Biochemist: The target is a DUF4854 domain-containing protein from Lachnospiraceae.

Target sequence: MEDFVNSDIMQQQLETQLASLEGSGIALNLTAEDNKLIYNFTIEDADLSAALAADPSTLESSLQSQASTFESVASSLKAAVEVENPVVVVRYLDNTGAEIVAQEFAG

Starting minibinder: SREELVFTVRAAAMKLAVNLLVLKFALESEEEPSPEELERYRRRLQRRFIREFRRDARRFGYSRRAVRIYEDVLTAQ

Predicted complex (target, then binder):
Amino acid sequence: MEDFVNSDIMQQQLETQLASLEGSGIALNLTAEDNKLIYNFTIEDADLSAALAADPSTLESSLQSQASTFESVASSLKAAVEVENPVVVVRYLDNTGAEIVAQEFAG
Amino acid sequence: SREELVFTVRAAAMKLAVNLLVLKFALESEEEPSPEELERYRRRLQRRFIREFRRDARRFGYSRRAVRIYEDVLTAQ
């Protein structure tokens, strides 16, 4: 998984994507851990972070409504990376870097 | 293909970003937006990100399939 995330083409996409989100109050970081592809979304605003952390079910429901999208990403990873049983993780982090919620998706 | 995977991963990330930005819009509004207002804002974000991706596709020579994947993933329910 790490080689895919660190590939030149994937890093170019992430750089372009970060530019699109500049000034929006959210930041994306894509990381890899063993068989896991990890979307790390940081909520930069302290008030928004506090509101979402106080009611994590809002973000949980949003993630569950998109399960088919991330199951499809995990399925596509099976065909293209040399990792057995790839997993997609989506993490929301508050403005201090603390986890609000995370969910795992498999294909 | 590896190209299809890269653009699927990118599109899925932007789909999450759209959802989070719509939520941020709702929470920052002085009055709670109607469902129609939220949907209009979502479509505006989607159109912006698709336009930006099409610009990138012209600059970097992405295939027509790559553009289709991005648009389909980003706009899927």

All structures and effects on binding here are a model's predictions, with nothing measured.

What does changing binder alanine 12 to phenylalanine do?

Structural biologist: The predicted effect is neutral. Ala12, in helix 1, rests against the target's Phe70, whereas the new ring meets Thr69 and Val73. The extra bulk seems merely to trade contacts, and the starting design remains the incumbent.

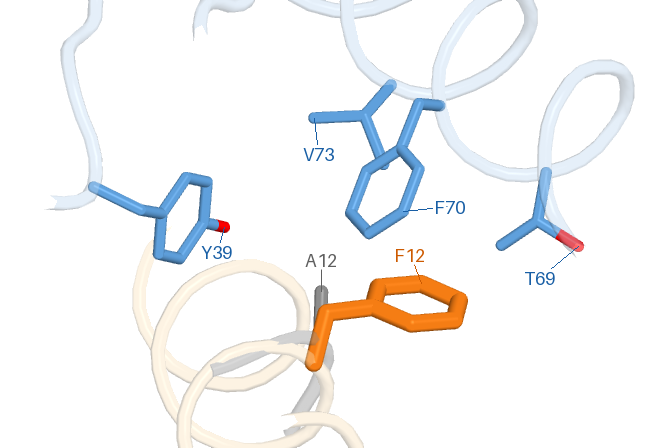
Alanine 12 to phenylalanine, old side chain gray and new orange, with target Tyr39, Thr69, Phe70 and Val73 in blue. Only one of the repeated predictions is pictured each time, with dashes for its possible hydrogen bonds; the text goes by what most predictions agree on, which may be fewer bonds.

Biochemist: What about leucine 5 to tyrosine, leucine 16 to tryptophan and leucine 23 to asparagine?

Structural biologist: The modelled interface deteriorates sharply. Along helix 1, Tyr5 exchanges target Leu77 for Ala79 and Ala80. Trp16 keeps the target's Phe41, Phe70 and Val90 and reaches further, hydrogen bonding to Tyr92. Asn23 gives up the leucine's packing against target Leu52 and Thr58. Crowding at 16 or lost hydrophobic contact at 23 could be responsible.

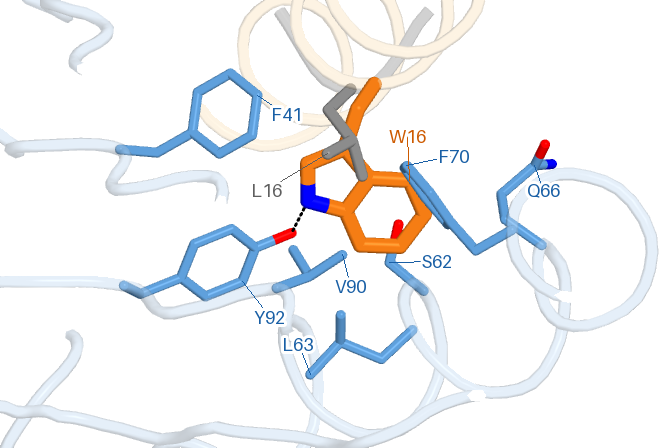
Leucine 16 to tryptophan, among target Phe41, Phe70, Val90 and Tyr92.

Biochemist: And threonine 8 to leucine, alanine 13 to tyrosine and lysine 15 to aspartate?

Structural biologist: This mutant is less likely to bind, by the model. Leu8 settles against target Val73, and Tyr13 extends beyond target Tyr39 to Gln17, Leu21 and Leu28. Asp15 hydrogen bonds to target Gln66 but loses the lysine's bond to Thr69. Aspartate may be too short, or tyrosine too large, but their effects cannot be separated.

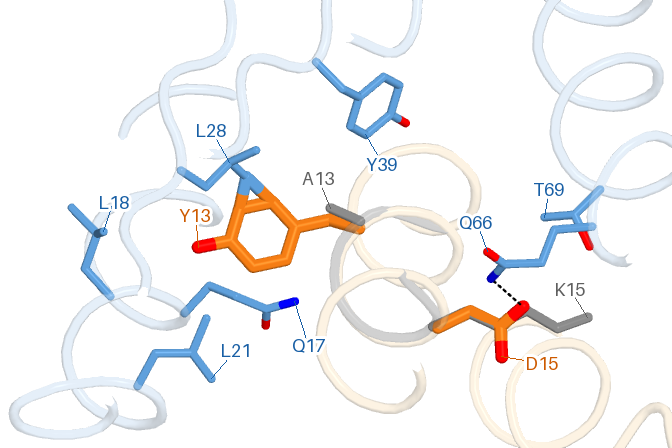
Alanine 13 to tyrosine and lysine 15 to aspartate, with target Gln17, Tyr39, Gln66 and Thr69.

Biochemist: How does phenylalanine 53 to valine fare?

Structural biologist: The modelled interface improves, and this becomes the incumbent. Neither side chain at this helix 2 position touches the target consistently. Elsewhere, binder Arg2 gains contact with target Phe4, and binder Tyr62 now leans against target Gln13. The smaller residue may let the helices settle differently, though no direct contact explains the gain.

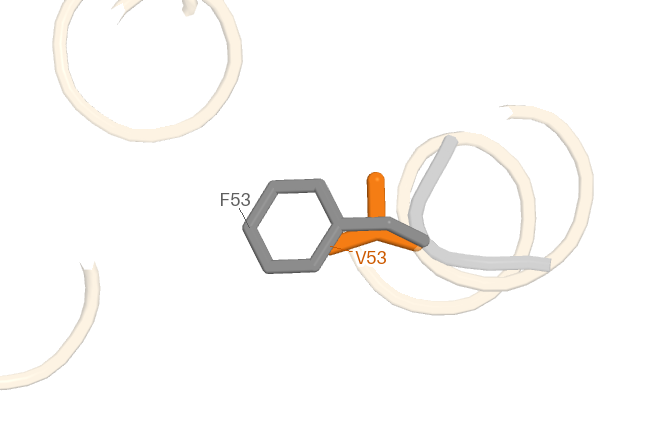
Phenylalanine 53 to valine, with no target residue near enough to show.

Biochemist: What comes of leucine 5 to isoleucine, leucine 16 to phenylalanine and arginine 48 to threonine?

Structural biologist: Their predicted effect is negative. Ile5 shifts from target Leu77 toward Ala79 and Ala80. Phe16 gains target Leu63, Gln66 and Thr69 but loses Val90, while Thr48, in helix 2, drops a hydrogen bond to the backbone of target Ser20. A flat ring may fit at 16 less well than leucine, although that mutation is not isolated.

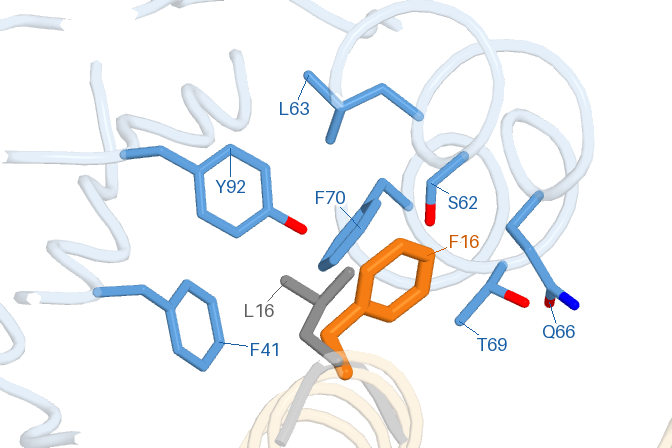
Leucine 16 to phenylalanine, beside target Phe41, Leu63, Gln66 and Phe70.

Biochemist: And arginine 10 to histidine, lysine 15 to histidine and leucine 16 to phenylalanine?

Structural biologist: By the model, binding becomes less likely. His10 still hydrogen bonds to target Gln13 and Gln17 and adds contact with Met10 and Leu14. His15 loses the bond to target Thr69, while Phe16 this time retains target Val90. An aromatic at 16 and the missing Thr69 bond both recur from earlier setbacks, so either may contribute.

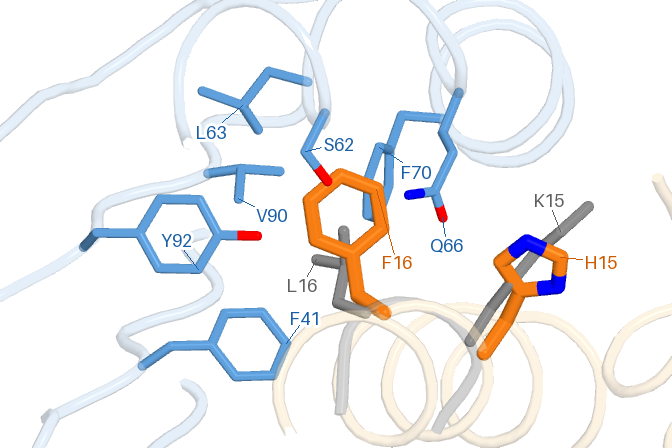
Leucine 16 to phenylalanine and lysine 15 to histidine, with target Phe41, Gln66, Phe70 and Val90.

Biochemist: What happens with valine 6 to arginine?

Structural biologist: The predicted effect is strongly negative. Val6, in helix 1, nestles among target Phe4, Ile9, Met10 and Gln13. With arginine the binder docks differently, and residue 6 lies against target Thr58. That largely hydrophobic patch probably cannot accommodate a long, charged side chain.

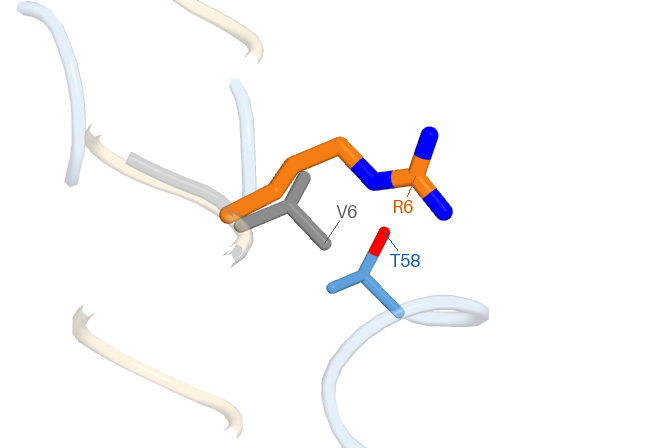
Valine 6 to arginine near target Thr58, with the old binder superimposed on the new pose.

Biochemist: Arginine 48 to glycine?

Structural biologist: The modelled interface is about as good, so the incumbent stays. The hydrogen bonds from binder Arg48 and Glu52 to target Ser20 disappear, suggesting that they contribute little.

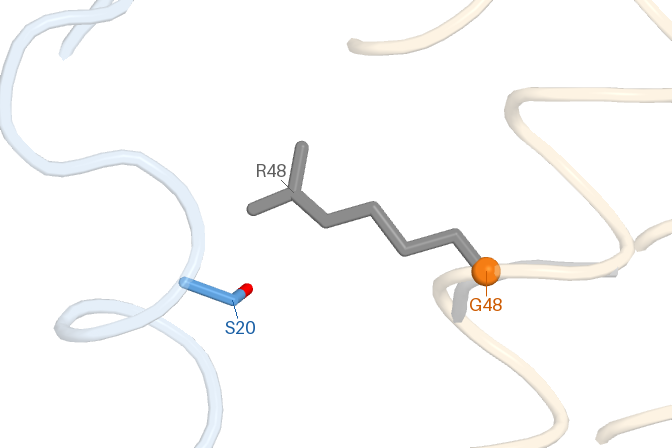
Arginine 48 to glycine, beside target Ser20.

Biochemist: How about tyrosine 62 to lysine?

Structural biologist: The model makes this mutant far less likely to bind. Tyr62, in a binder loop, lies against target Gln13, whereas lysine finds no lasting partner. That contact alone hardly explains so large a drop; perhaps the ring also supports the loop's shape.

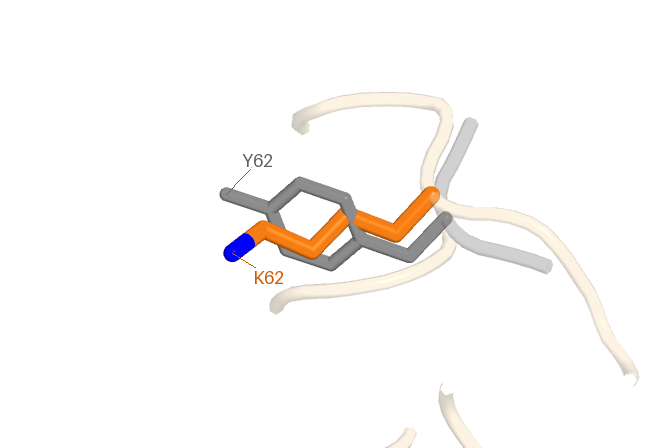
Tyrosine 62 to lysine, with the old binder overlaid on the new pose and no target residue close enough to show.

Biochemist: What do leucine 5 to alanine, arginine 10 to methionine and tyrosine 70 to phenylalanine do?

Structural biologist: The predicted effect is positive, and all three join Val53 in the incumbent. Ala5 keeps target Phe4 but releases Ser76 and Leu77. Binder Met10 gives up arginine's hydrogen bonds and lies against the target's Met10, Gln13, Leu14 and Gln17. Binder Phe70, in helix 3, only grazes target Gln17. Flexible, nonpolar methionine plausibly suits its partly hydrophobic surroundings, but the credit belongs to the set.

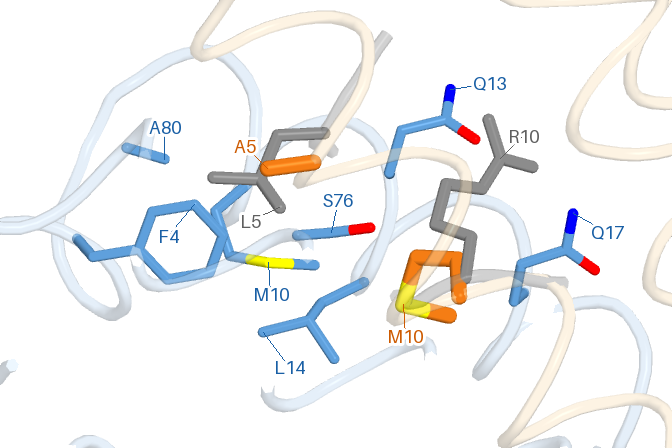
Arginine 10 to methionine and leucine 5 to alanine, with target Phe4, Met10, Gln13, Leu14 and Gln17.

Biochemist: And arginine 2 to alanine, alanine 11 to glycine and glutamate 30 to proline?

Structural biologist: Binding is about as likely, by the model, and the incumbent stands. Arg2, early in helix 1, contacts target Phe4, Ser7 and Ile9, while alanine just brushes Phe4 and Ala80. Binder positions 11 and 30 have no stable target partners before or after, and the proline falls in a loop, where it is often tolerated.

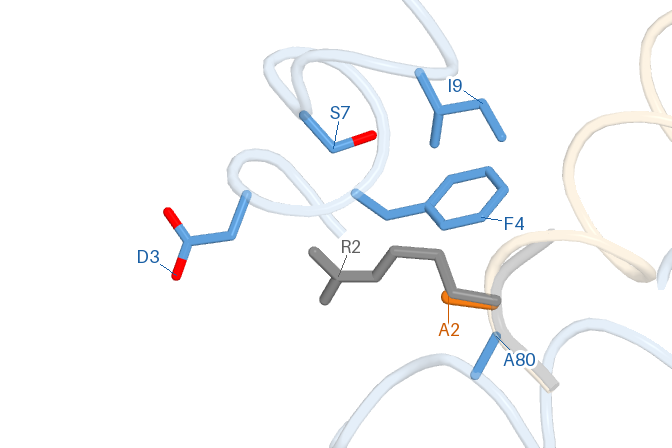
Arginine 2 to alanine, with target Phe4, Ser7, Ile9 and Ala80.

Biochemist: What of glutamate 52 to serine?

Structural biologist: There is no appreciable predicted effect, and it is not kept. Glu52, in helix 2, only skims target Gln17 and Ser20, and serine is similarly peripheral beside Thr16 and Ser20.

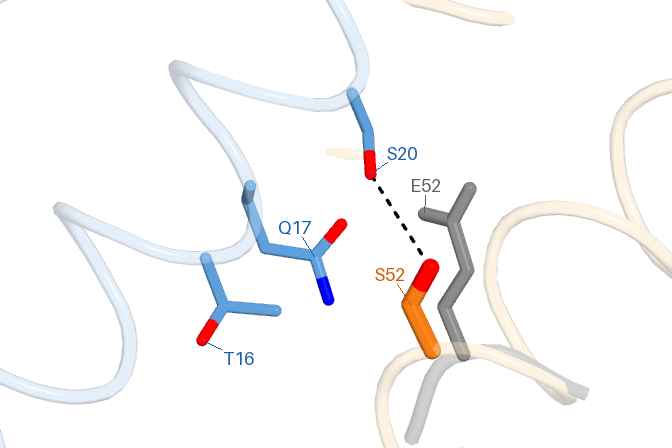
Glutamate 52 to serine, near target Thr16, Gln17 and Ser20.

Biochemist: Phenylalanine 60 to tyrosine?

Structural biologist: The modelled interface holds level, so phenylalanine stays. Either ring reaches from helix 2 to target Gln12, and the added hydroxyl finds no hydrogen bond to the target.

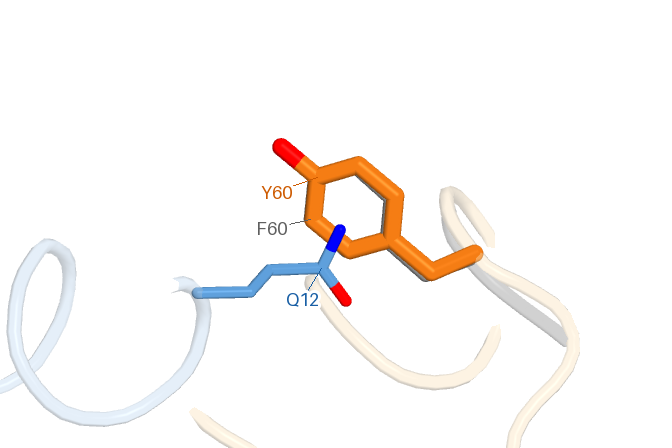
Phenylalanine 60 to tyrosine, beside target Gln12.

Biochemist: What if arginine 2 to alanine, aspartate 56 to alanine and phenylalanine 60 to tyrosine come together?

Structural biologist: The predicted effect is neutral, leaving the incumbent in place. Ala2 loosens contact around target Phe4, Tyr60 keeps target Gln12, and Ala56, in helix 2, loses hydrogen bonds to target Gln13 and Thr16. Those bonds may be dispensable, or offset by a new one from binder Tyr62 to target Gln13.

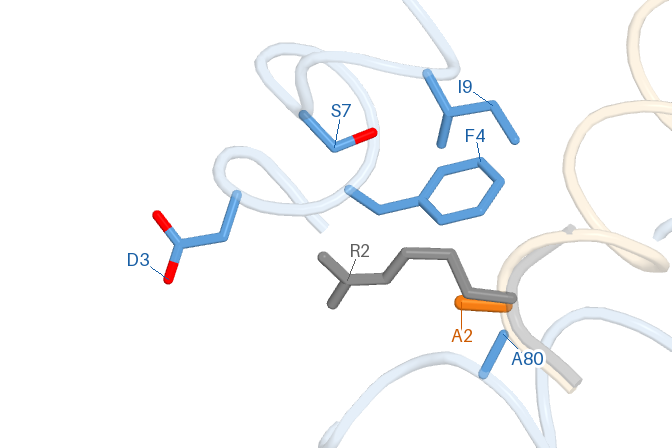
Arginine 2 to alanine, shown with target Asp3, Phe4, Ser7 and Ile9.

Biochemist: How about alanine 13 to glutamate, methionine 14 to glutamine and phenylalanine 70 to leucine?

Structural biologist: Here the modelled interface deteriorates greatly. Ala13 touches only target Tyr39, while glutamate also bonds to Gln17 and presses against Leu28 and Phe41. Gln14 bonds to target Gln17 but loses methionine's contact with target Leu21, and Leu70 makes no sustained contact. Burying a charge among hydrophobic residues is a likely cost, though the other mutations may share the blame.

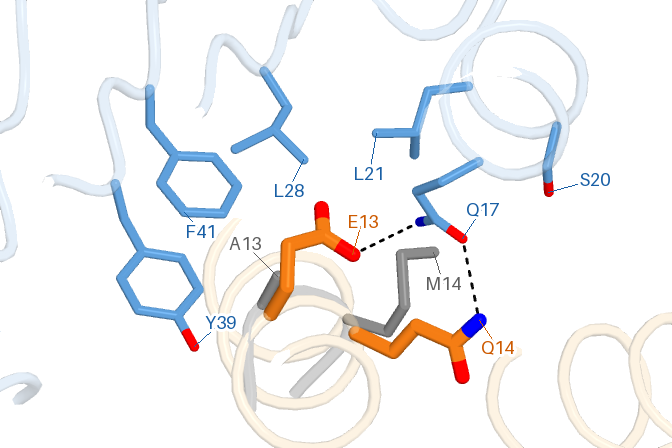
Alanine 13 to glutamate and methionine 14 to glutamine, with target Gln17, Leu21, Leu28, Tyr39 and Phe41.

Biochemist: And alanine 11 to glycine alone?

Structural biologist: By the model, it is about equally likely to bind, and alanine is retained. Neither residue engages the target, and helix 1 apparently tolerates the added flexibility.

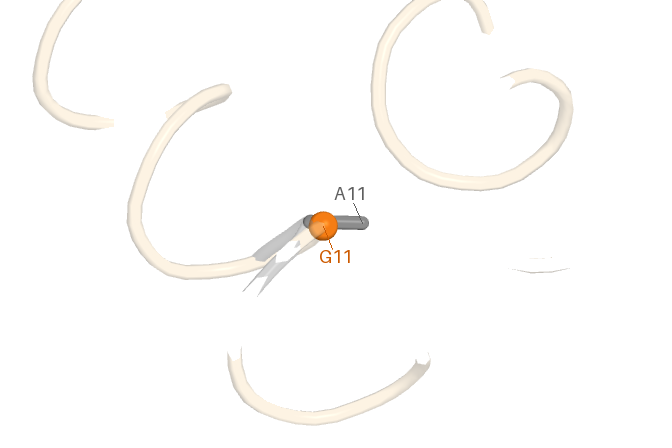
Alanine 11 to glycine, with no target residue near enough to draw.

Biochemist: What does arginine 2 to alanine do by itself?

Structural biologist: The predicted effect is negligible, so the incumbent remains. Arginine's contacts with target Phe4, Ser7 and Ile9 give way to glancing ones with Phe4 and Ala80. Like the combinations containing it, this mutation suggests that Arg2 is optional.

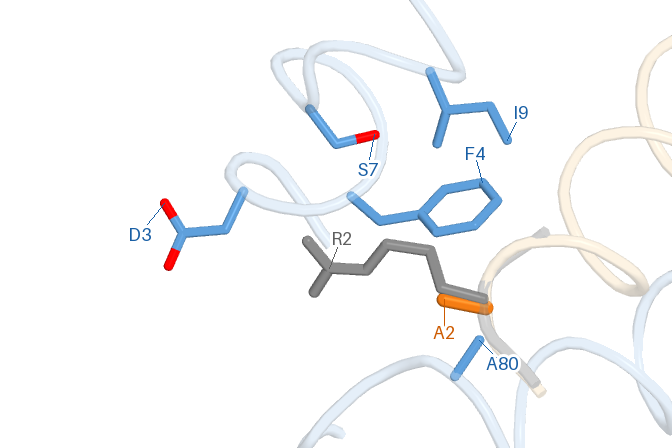
Arginine 2 to alanine, beside target Phe4, Ser7, Ile9 and Ala80.

Biochemist: Which design is best overall?

Structural biologist: The incumbent, carrying leucine 5 to alanine, arginine 10 to methionine, phenylalanine 53 to valine and tyrosine 70 to phenylalanine. Its interface is confidently predicted, and by the model it is far more likely to bind than the starting design.

Its sequence: SREEAVFTVMAAAMKLAVNLLVLKFALESEEEPSPEELERYRRRLQRRFIREVRRDARRFGYSRRAVRIFEDVLTAQ

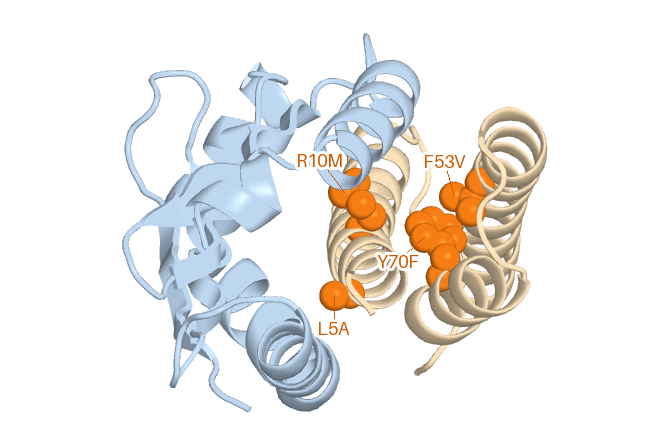
The final complex, target pale blue and binder pale orange, with the mutated side chains as orange spheres.

Biochemist: So what does this target want from a binder?

Structural biologist: The predictions favor a helix 1 with a hydrophobic face of small and medium side chains. Binder Val6 and Val9 cover the target's Phe4 and Met10, Ala13 sits against target Tyr39, and Leu16 and Leu20 meet the patch formed by target Phe41, Phe70, Val90 and Tyr92. The binder's Met10 and Met14 lie along target Leu14, Gln17 and Leu21. Val9 and Leu20 are never varied, so their importance is inferred from contacts alone.

Around that face, the predictions favor the binder's Tyr62 over lysine, Val53 over phenylalanine, and probably Lys15, which is long enough to hydrogen bond to target Gln66 and Thr69. Binder positions 2, 11, 12, 30, 48, 52, 56 and 60 tolerate the substitutions tried. The clearest things to avoid are arginine at 6 and lysine at 62. With less certainty, since the evidence comes from combined mutations, the predictions also disfavor bulk or charge at 13, aromatics at 16 and polar replacements at 14 or 23, even in mutants that gain hydrogen bonds.